A proline in a short loop of the target, the head-to-tail stopper protein, lay between two strands and among the side chains of a designed nanobody. Nearby, the target offered an isoleucine, a glycine with accessible backbone, and several charged residues.

The target sequence was: MILDDRPHKLQYLITAPGYEDKNGDYHQGESRWEGDIPCRNVPAGKAEQKQFEDGAVRTYSATIRLDAECREFTVGDRVKLFLSGDIVRECEVKGFHRYQLYAKLWV

The starting binder sequence was: QLQLVESGGGLVQAGGSLRLSCTASGSIYAMGWFRQGPGKEREFVAVIIWRFGNTYYVDSVKGRFTISRDNAKNTLYLQMNSLKSEDTAVYYCAAAVSPRSKQFDYWGKGTRVTVSS

The predicted pose of the binder on its target:
Amino acid sequence: MILDDRPHKLQYLITAPGYEDKNGDYHQGESRWEGDIPCRNVPAGKAEQKQFEDGAVRTYSATIRLDAECREFTVGDRVKLFLSGDIVRECEVKGFHRYQLYAKLWV
Amino acid sequence: QLQLVESGGGLVQAGGSLRLSCTASGSIYAMGWFRQGPGKEREFVAVIIWRFGNTYYVDSVKGRFTISRDNAKNTLYLQMNSLKSEDTAVYYCAAAVSPRSKQFDYWGKGTRVTVSS
């Protein structure tokens, strides 16, 4: 018997780069929400500060626990969380770290 | 400074196939192909998001062209099948090195594809 440790779902935004044509006009690339990643959202209760591995201090309001085998995330990535009760929350990644047994996002 | 080197262009008969290659000298977020036909504006053809493998194509090439990558060789490919005369163009490899890039910042010199009837 295994308890579900990953009750929530996460999607991530993938944006193709745009381009500037020879006349100076900008053409925006496509964006799509991708993925259906099992996760656990853990609210911090209120905004907290943390110094991340790149030396920057950033404010976060929740952490997200992912399987250790998940994709790599980068600061600034956009994620969408599907929580209990049909609650949907869009967040920006403030940090990411892969541990031996799980991975963690700060948002 | 990221460098992009295309190869594989040439002359091919309509209905034929051709594979373009583009080797990058550094880290990549996304790479893609653009083309410029005679008397036309440069147009988007296809893009791949390097880490995730997501691909996007212009409608006119869907089902005929396949963009792919070889991560070990840091090389982008465009497999072009069922070629038509309207595919005649100079094909450019392009790259962005960051998900924050608003556009492709690095461009190759281009490789010419001519499709004869």
């Amino acid at each position: 018997m295994i308890l579900d440790d990953r009750p929530h779902k996460l999607q991530y935004l993938i944006t193709a780069p745009g381009y500037e044509d020879k006349n100076g006009d900008y053409h925006q690339g496509e964006s799509r929400w991708e993925g259906d990643i099992p996760c656990r959202n853990v609210p911090a209760g209120k905004a907290e500060q943390k110094q991340f591995e790149d030396g920057a201090v950033r404010t976060y309001s929740a952490t997200i626990r992912l399987d250790a085998e998940c994709r790599e995330f980068t600061v600034g990535d956009r994620v969408k969380l599907f929580l209990s009760g049909d609650i949907v929350r869009e967040c920006e990644v403030k940090g990411f770290h892969r541990y031996q047994l799980y991975a963690k996002l700060w948002v | 400074q990221l460098q992009l080197v295309e190869s594989g262009g040439g002359l091919v008969q309509a209905g034929g196939s051709l594979r373009l290659s583009c080797t990058a000298s550094g880290s990549i977020y996304a790479m893609g192909w653009f083309r410029q036909g005679p008397g036309k504006e440069r147009e988007f053809v296809a893009v791949i998001i390097w880490r995730f493998g997501n691909t996007y194509y212009v409608d006119s090439v869907k089902g005929r062209f396949t963009i792919s990558r070889d991560n070990a060789k840091n090389t982008l490919y465009l497999q072009m099948n069922s070629l038509k005369s309207e595919d005649t163009a100079v094909y450019y490899c392009a790259a962005a090195v960051s998900p924050r890039s608003k556009q492709f910042d690095y461009w190759g010199k281009g490789t010419r594809v001519t499709v004869s009837s």

All structures and effects on binding were computed, not measured. Numbering ran sequentially along each chain, without an antibody scheme. Each candidate was built from and compared with the current lead, the best binder up to that point.

The first swap was R100I. Binder R100 formed a salt bridge with target D77 and a hydrogen bond to the backbone of target V75. Following the swap, the complex showed impaired predicted binding, and the starting design remained the lead. The variant could not be placed reliably, plausibly because a hydrocarbon side chain can supply neither interaction.

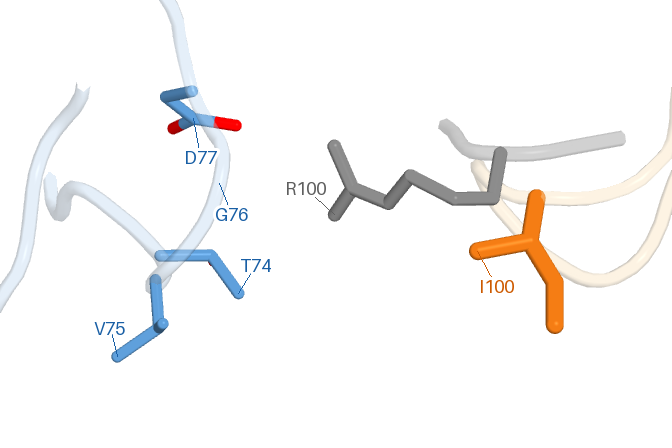
R100I is shown with the old side chain gray, the new one orange, and target T74, V75, G76 and D77 blue. Each close-up shows one of several predicted models, with close polar atoms joined by dashes; the text follows the consensus of the predictions, so the two can differ.

A96V enlarged a binder alanine that rested against target P17, the loop proline. Taken on its own, it appeared to disfavor modelled binding and was dropped. No dependable pose emerged; valine's branched side chain may have needed more room than the proline left.

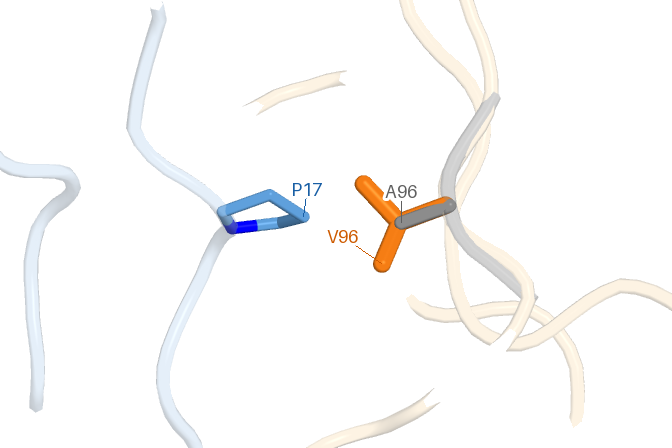
A96V is laid onto the earlier design's pose beside target P17.

R100D reversed the charge of the arginine that engaged target V75 and D77. Once it was introduced, the predicted interaction weakened, so arginine stayed. The binding geometry was uncertain, but aspartate would forfeit the salt bridge and might repel target D77.

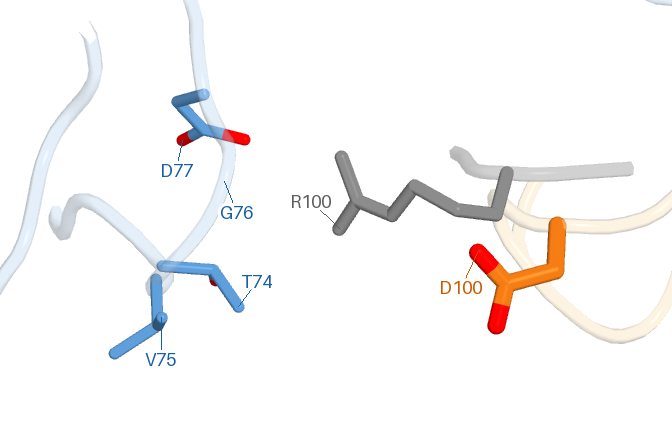
R100D is shown with target T74 through D77.

R100N gave the same position a neutral amide. Against the current lead, the computed outcome was a loss, again without a trustworthy pose. Since hydrophobic, acidic and polar replacements had all fallen short, arginine's charge or reach probably mattered in this design.

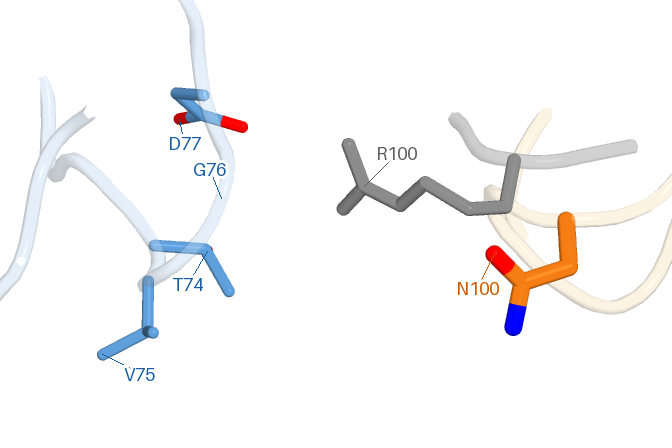
R100N appears beside target T74 through D77.

The next candidate combined A30V, V47F and I49Q. Binder A30 lay against target P17, V47 grazed target A16 and P17, and I49 met target I14 and A16. When these swaps were applied, binding was expected to weaken, and none was kept. The complex was poorly defined. Crowding near the proline or lost hydrophobic contact could have contributed, but no swap could be singled out.

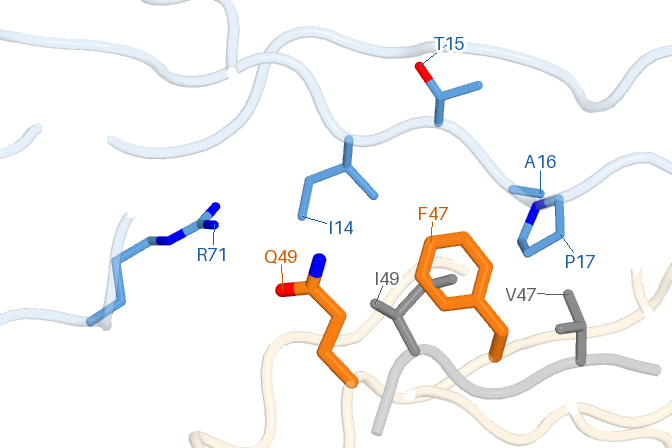
V47F and I49Q are shown with target I14 through P17 and R71.

Q103N shortened a binder glutamine that leaned on target G18. The variant was predicted to bind about as well, leaving the lead unchanged. Asparagine only brushed target P17, G18, Y19 and Y26, while binder R51 gained contact with target E72. Glutamine's exact length seemed to matter little.

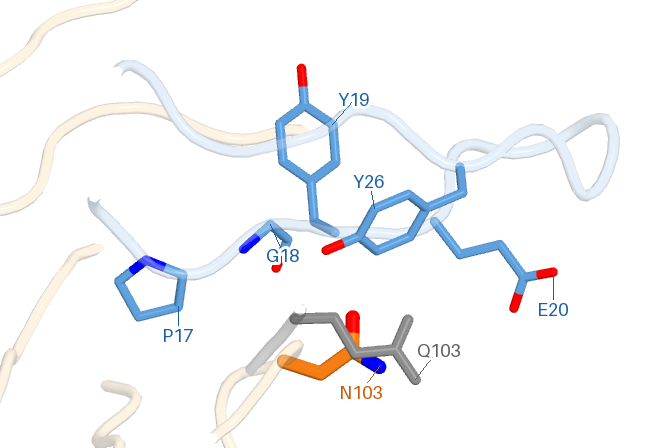
Q103N is shown among target P17 through E20 and Y26.

F104L removed a binder ring that covered target P17, at a residue whose backbone hydrogen-bonded to that of target G18. Following this swap, modelled binding was impaired, and phenylalanine was retained. No convincing arrangement was found. Leucine has the same backbone groups, which suggested that the ring's fit against proline was the missing ingredient.

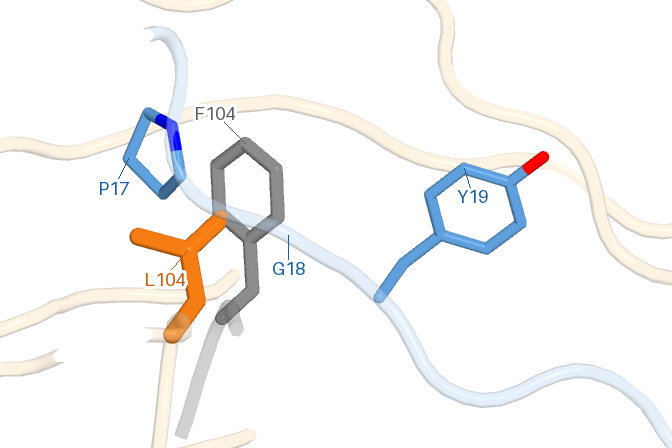
F104L is shown beside target P17, G18 and Y19.

N54I replaced a binder asparagine that touched and hydrogen-bonded to target E34. By itself, the swap appeared to favor predicted binding strongly, and this candidate became the current lead. Isoleucine gave up the hydrogen bond, stayed against target E34 and also reached target I14. Burying hydrophobic surface was probably worth more than a polar bond for which water could compete.

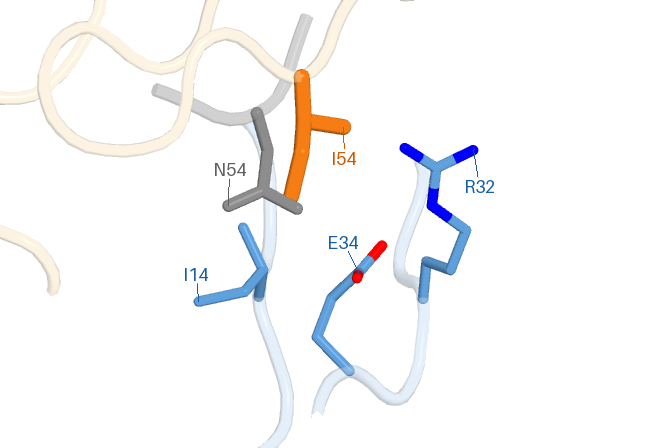
N54I is shown with target I14, R32 and E34.

A30Y, Q103M and F104W were then made together. Binder A30 and F104 both contacted target P17, with F104 also bonded to target G18 through the backbone, while Q103 now only skimmed target P17 through E20 and Y26. Once the swaps were introduced, the computed interaction weakened sharply, and they were discarded. No reliable pose remained. Two larger rings may have crowded the proline, although their effects could not be separated from methionine's.

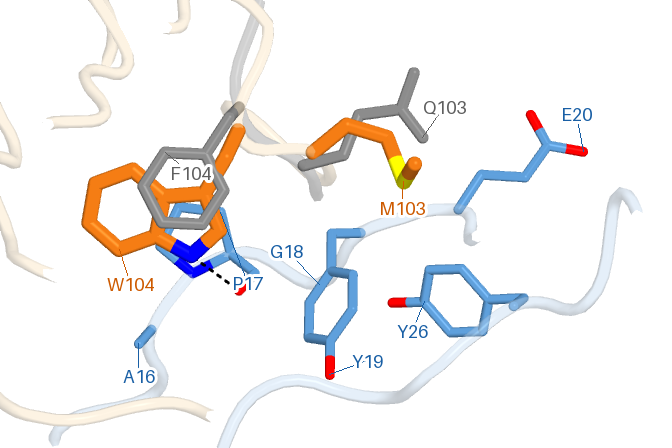
Q103M and F104W are shown with target A16 through E20 and Y26.

Y56F removed the hydroxyl from a binder ring lying against target A16, E30 and R32. The predicted outcome was a wash, and the lead kept tyrosine. Phenylalanine held those contacts and added target S31, while the backbone of binder T55 gained a hydrogen bond to target R32. The hydroxyl therefore seemed dispensable.

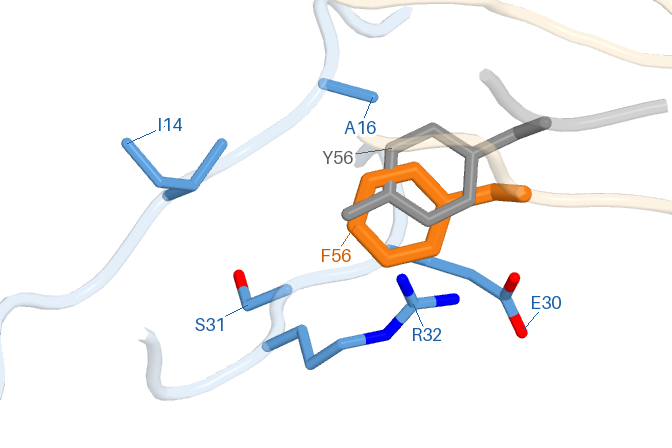
Y56F is shown with target I14, A16 and E30 through R32.

Another candidate joined F52V, Y56L and P99Q. Binder F52 lay against target Y12, I14 and R71, Y56 against target A16, E30 and R32, and P99 just reached target T74. With these applied, binding was expected to weaken greatly, and the set was dropped. The binder's placement became doubtful. Losing two rings may have removed too much packing surface, though the proline swap could also have contributed.

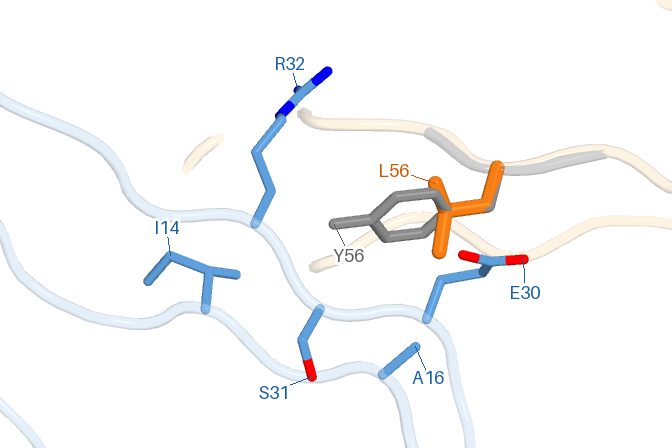
Y56L is laid onto the earlier design's pose near target I14, A16 and E30 through R32.

P99K put lysine in place of the binder proline that grazed target T74. The variant bound worse in the prediction and was set aside. Lysine hydrogen-bonded to target T74 and formed a salt bridge with target D77, but approached the positive target R71. Binder Q103 gained contact with target G18, whereas binder R100 lost its hold on target V75, G76 and D77. The new salt bridge may merely have displaced an existing one while adding repulsion.

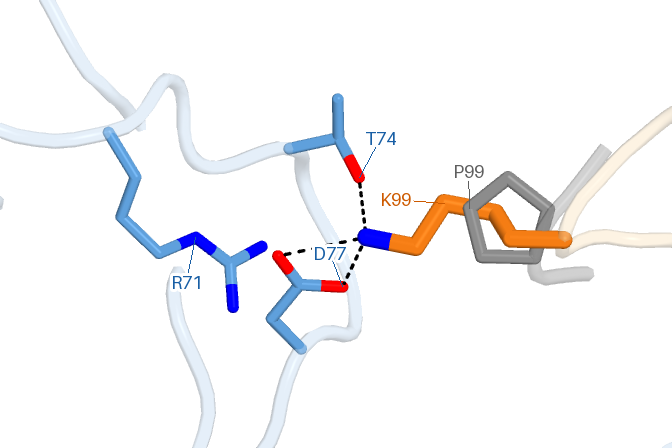
P99K is shown beside target R71, T74 and D77.

I54R placed a charge where the binder's isoleucine met target I14 and E34. Following the swap, predicted binding was severely impaired, so isoleucine stayed. Arginine formed a salt bridge with target E34, but left target I14 and pressed against the like-charged target R32. Binder R51 also settled against target R71. The ion pair apparently could not repay the repulsion and lost hydrophobic contact.

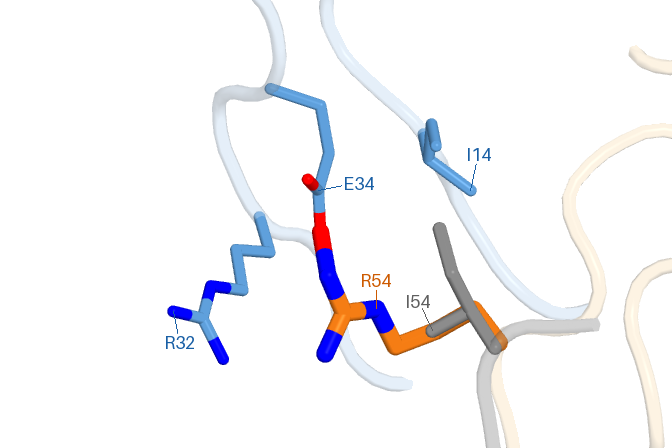
I54R is shown with target I14, R32 and E34.

F52L, Y56F and K102S came as a group. Binder F52 contacted target Y12, I14 and R71, Y56 contacted target A16, E30 and R32, and the K102 backbone hydrogen-bonded to target G18 and Y26. Taken together, the swaps appeared to favor modelled binding, and all three entered the current lead.

Leucine kept target I14 and R71, phenylalanine added target I14 and S31, and serine preserved both backbone bonds. The binder's T55 backbone bonded to target R32 and its Q103 met target G18, while its Y29, F44 and I49 lost contacts with target T15, Y19 and A16, respectively. Repacking around target I14 may have helped, but no single swap could take the credit.

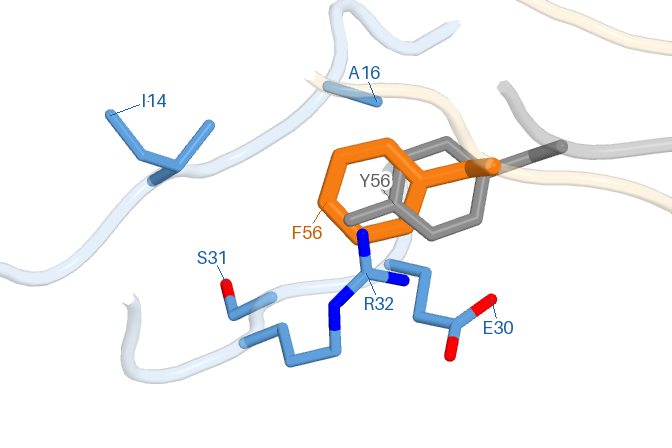
Y56F appears among target I14, A16 and E30 through R32.

V97A trimmed a binder valine with no lasting target contact. Once it was introduced, the predicted interaction persisted essentially unaltered, and the lead kept valine. Alanine made no consistent contact either, which probably explained the indifference.

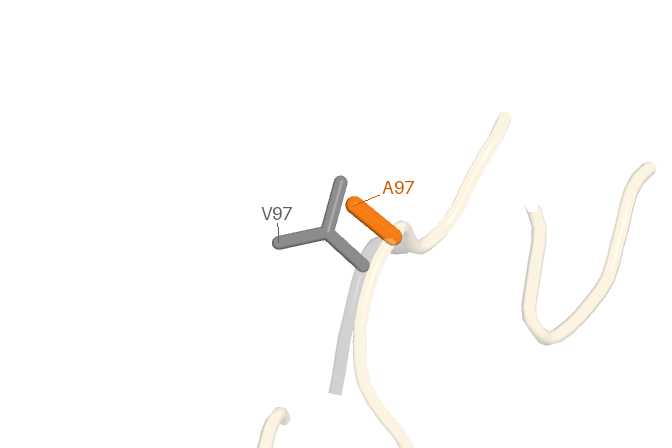
V97A is shown with no target residue close enough to draw.

L52W enlarged the binder leucine lying against target I14 and R71. Relative to the current lead, the computed outcome was a large loss, and leucine stayed. Tryptophan touched the same residues, so the contacts did not explain the result. Its double ring may have fitted poorly where leucine and phenylalanine had been accommodated.

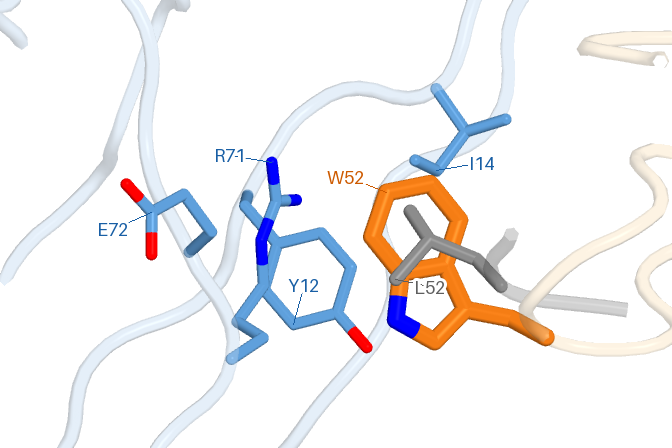
L52W is shown with target Y12, I14, R71 and E72.

I54R, S102K and Q103D were combined next. Binder I54 met target I14 and E34, the S102 backbone bonded to target G18 and Y26, and Q103 rested on target G18. When the swaps were applied, binding was expected to weaken greatly, and none was retained. Arginine paired with target E34 and hydrogen-bonded to target Y12. Lysine kept only the bond to target G18, while aspartate touched target G18 and Y26 and hydrogen-bonded to the latter. Losing contact with target I14 was a likely contributor, given the earlier result for I54R alone.

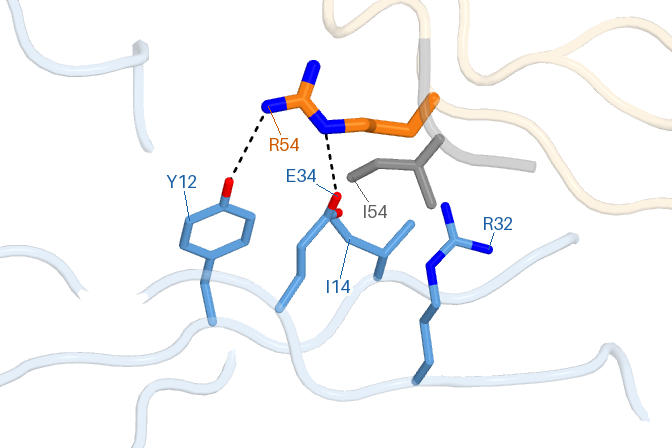
I54R is shown with target Y12, I14, R32 and E34.

P99K was tried again, now in a lead whose proline made no persistent target contact. The variant was predicted to bind better and became the current lead. Lysine again bonded to target T74 and paired with target D77, close to target R71. Binder Q103 shifted from target G18 to Y26, and binder F104 gained target Y19. Lysine's own contacts did not explain the reversal, which suggested that its value depended on the surrounding sequence.

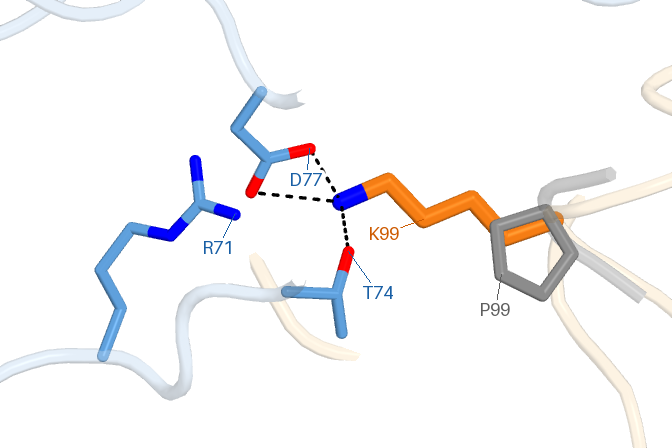
P99K appears with target R71, T74 and D77.

That candidate was the best overall. It carried F52L, N54I, Y56F, P99K and K102S, had a confidently modelled interface, and was predicted to bind far better than the starting design.

Its sequence was: QLQLVESGGGLVQAGGSLRLSCTASGSIYAMGWFRQGPGKEREFVAVIIWRLGITFYVDSVKGRFTISRDNAKNTLYLQMNSLKSEDTAVYYCAAAVSKRSSQFDYWGKGTRVTVSS

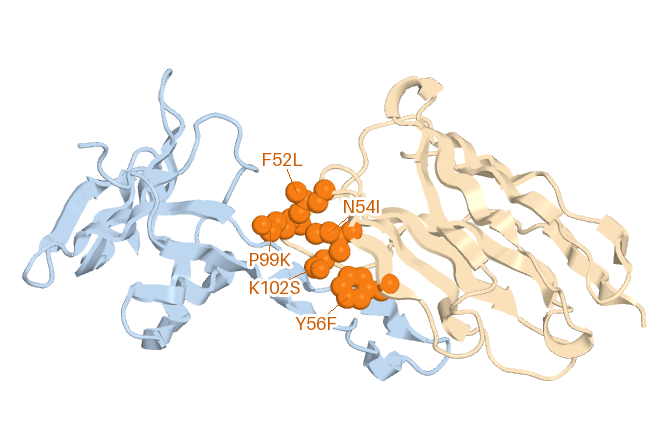
The whole final complex is shown with the target pale blue, the binder pale orange, and side chains that differ from the start as orange spheres.

The predictions favored a binder that covered two hydrophobic features. Around target P17, they preferred small alanines at binder positions 30 and 96 and phenylalanine at 104, although position 30 was changed only in combinations. Binder F34 and F104 met target Y19, and the backbones at binder 102 and 104 paired with target G18. Around target I14, they favored nonpolar side chains: isoleucine at 49, leucine at 52, a phenyl ring at 56 and, most clearly, isoleucine at 54. Target D77 suited a positive partner, initially binder R100 and ultimately K99, although lysine helped only after the swaps at 52, 56 and 102.

The predictions argued against extra bulk beside the target's proline, leucine at binder 104, tryptophan at 52, and removing R100 with no other partner for target D77. They also weighed heavily against arginine at binder 54, where a salt bridge came at the expense of hydrophobic contact.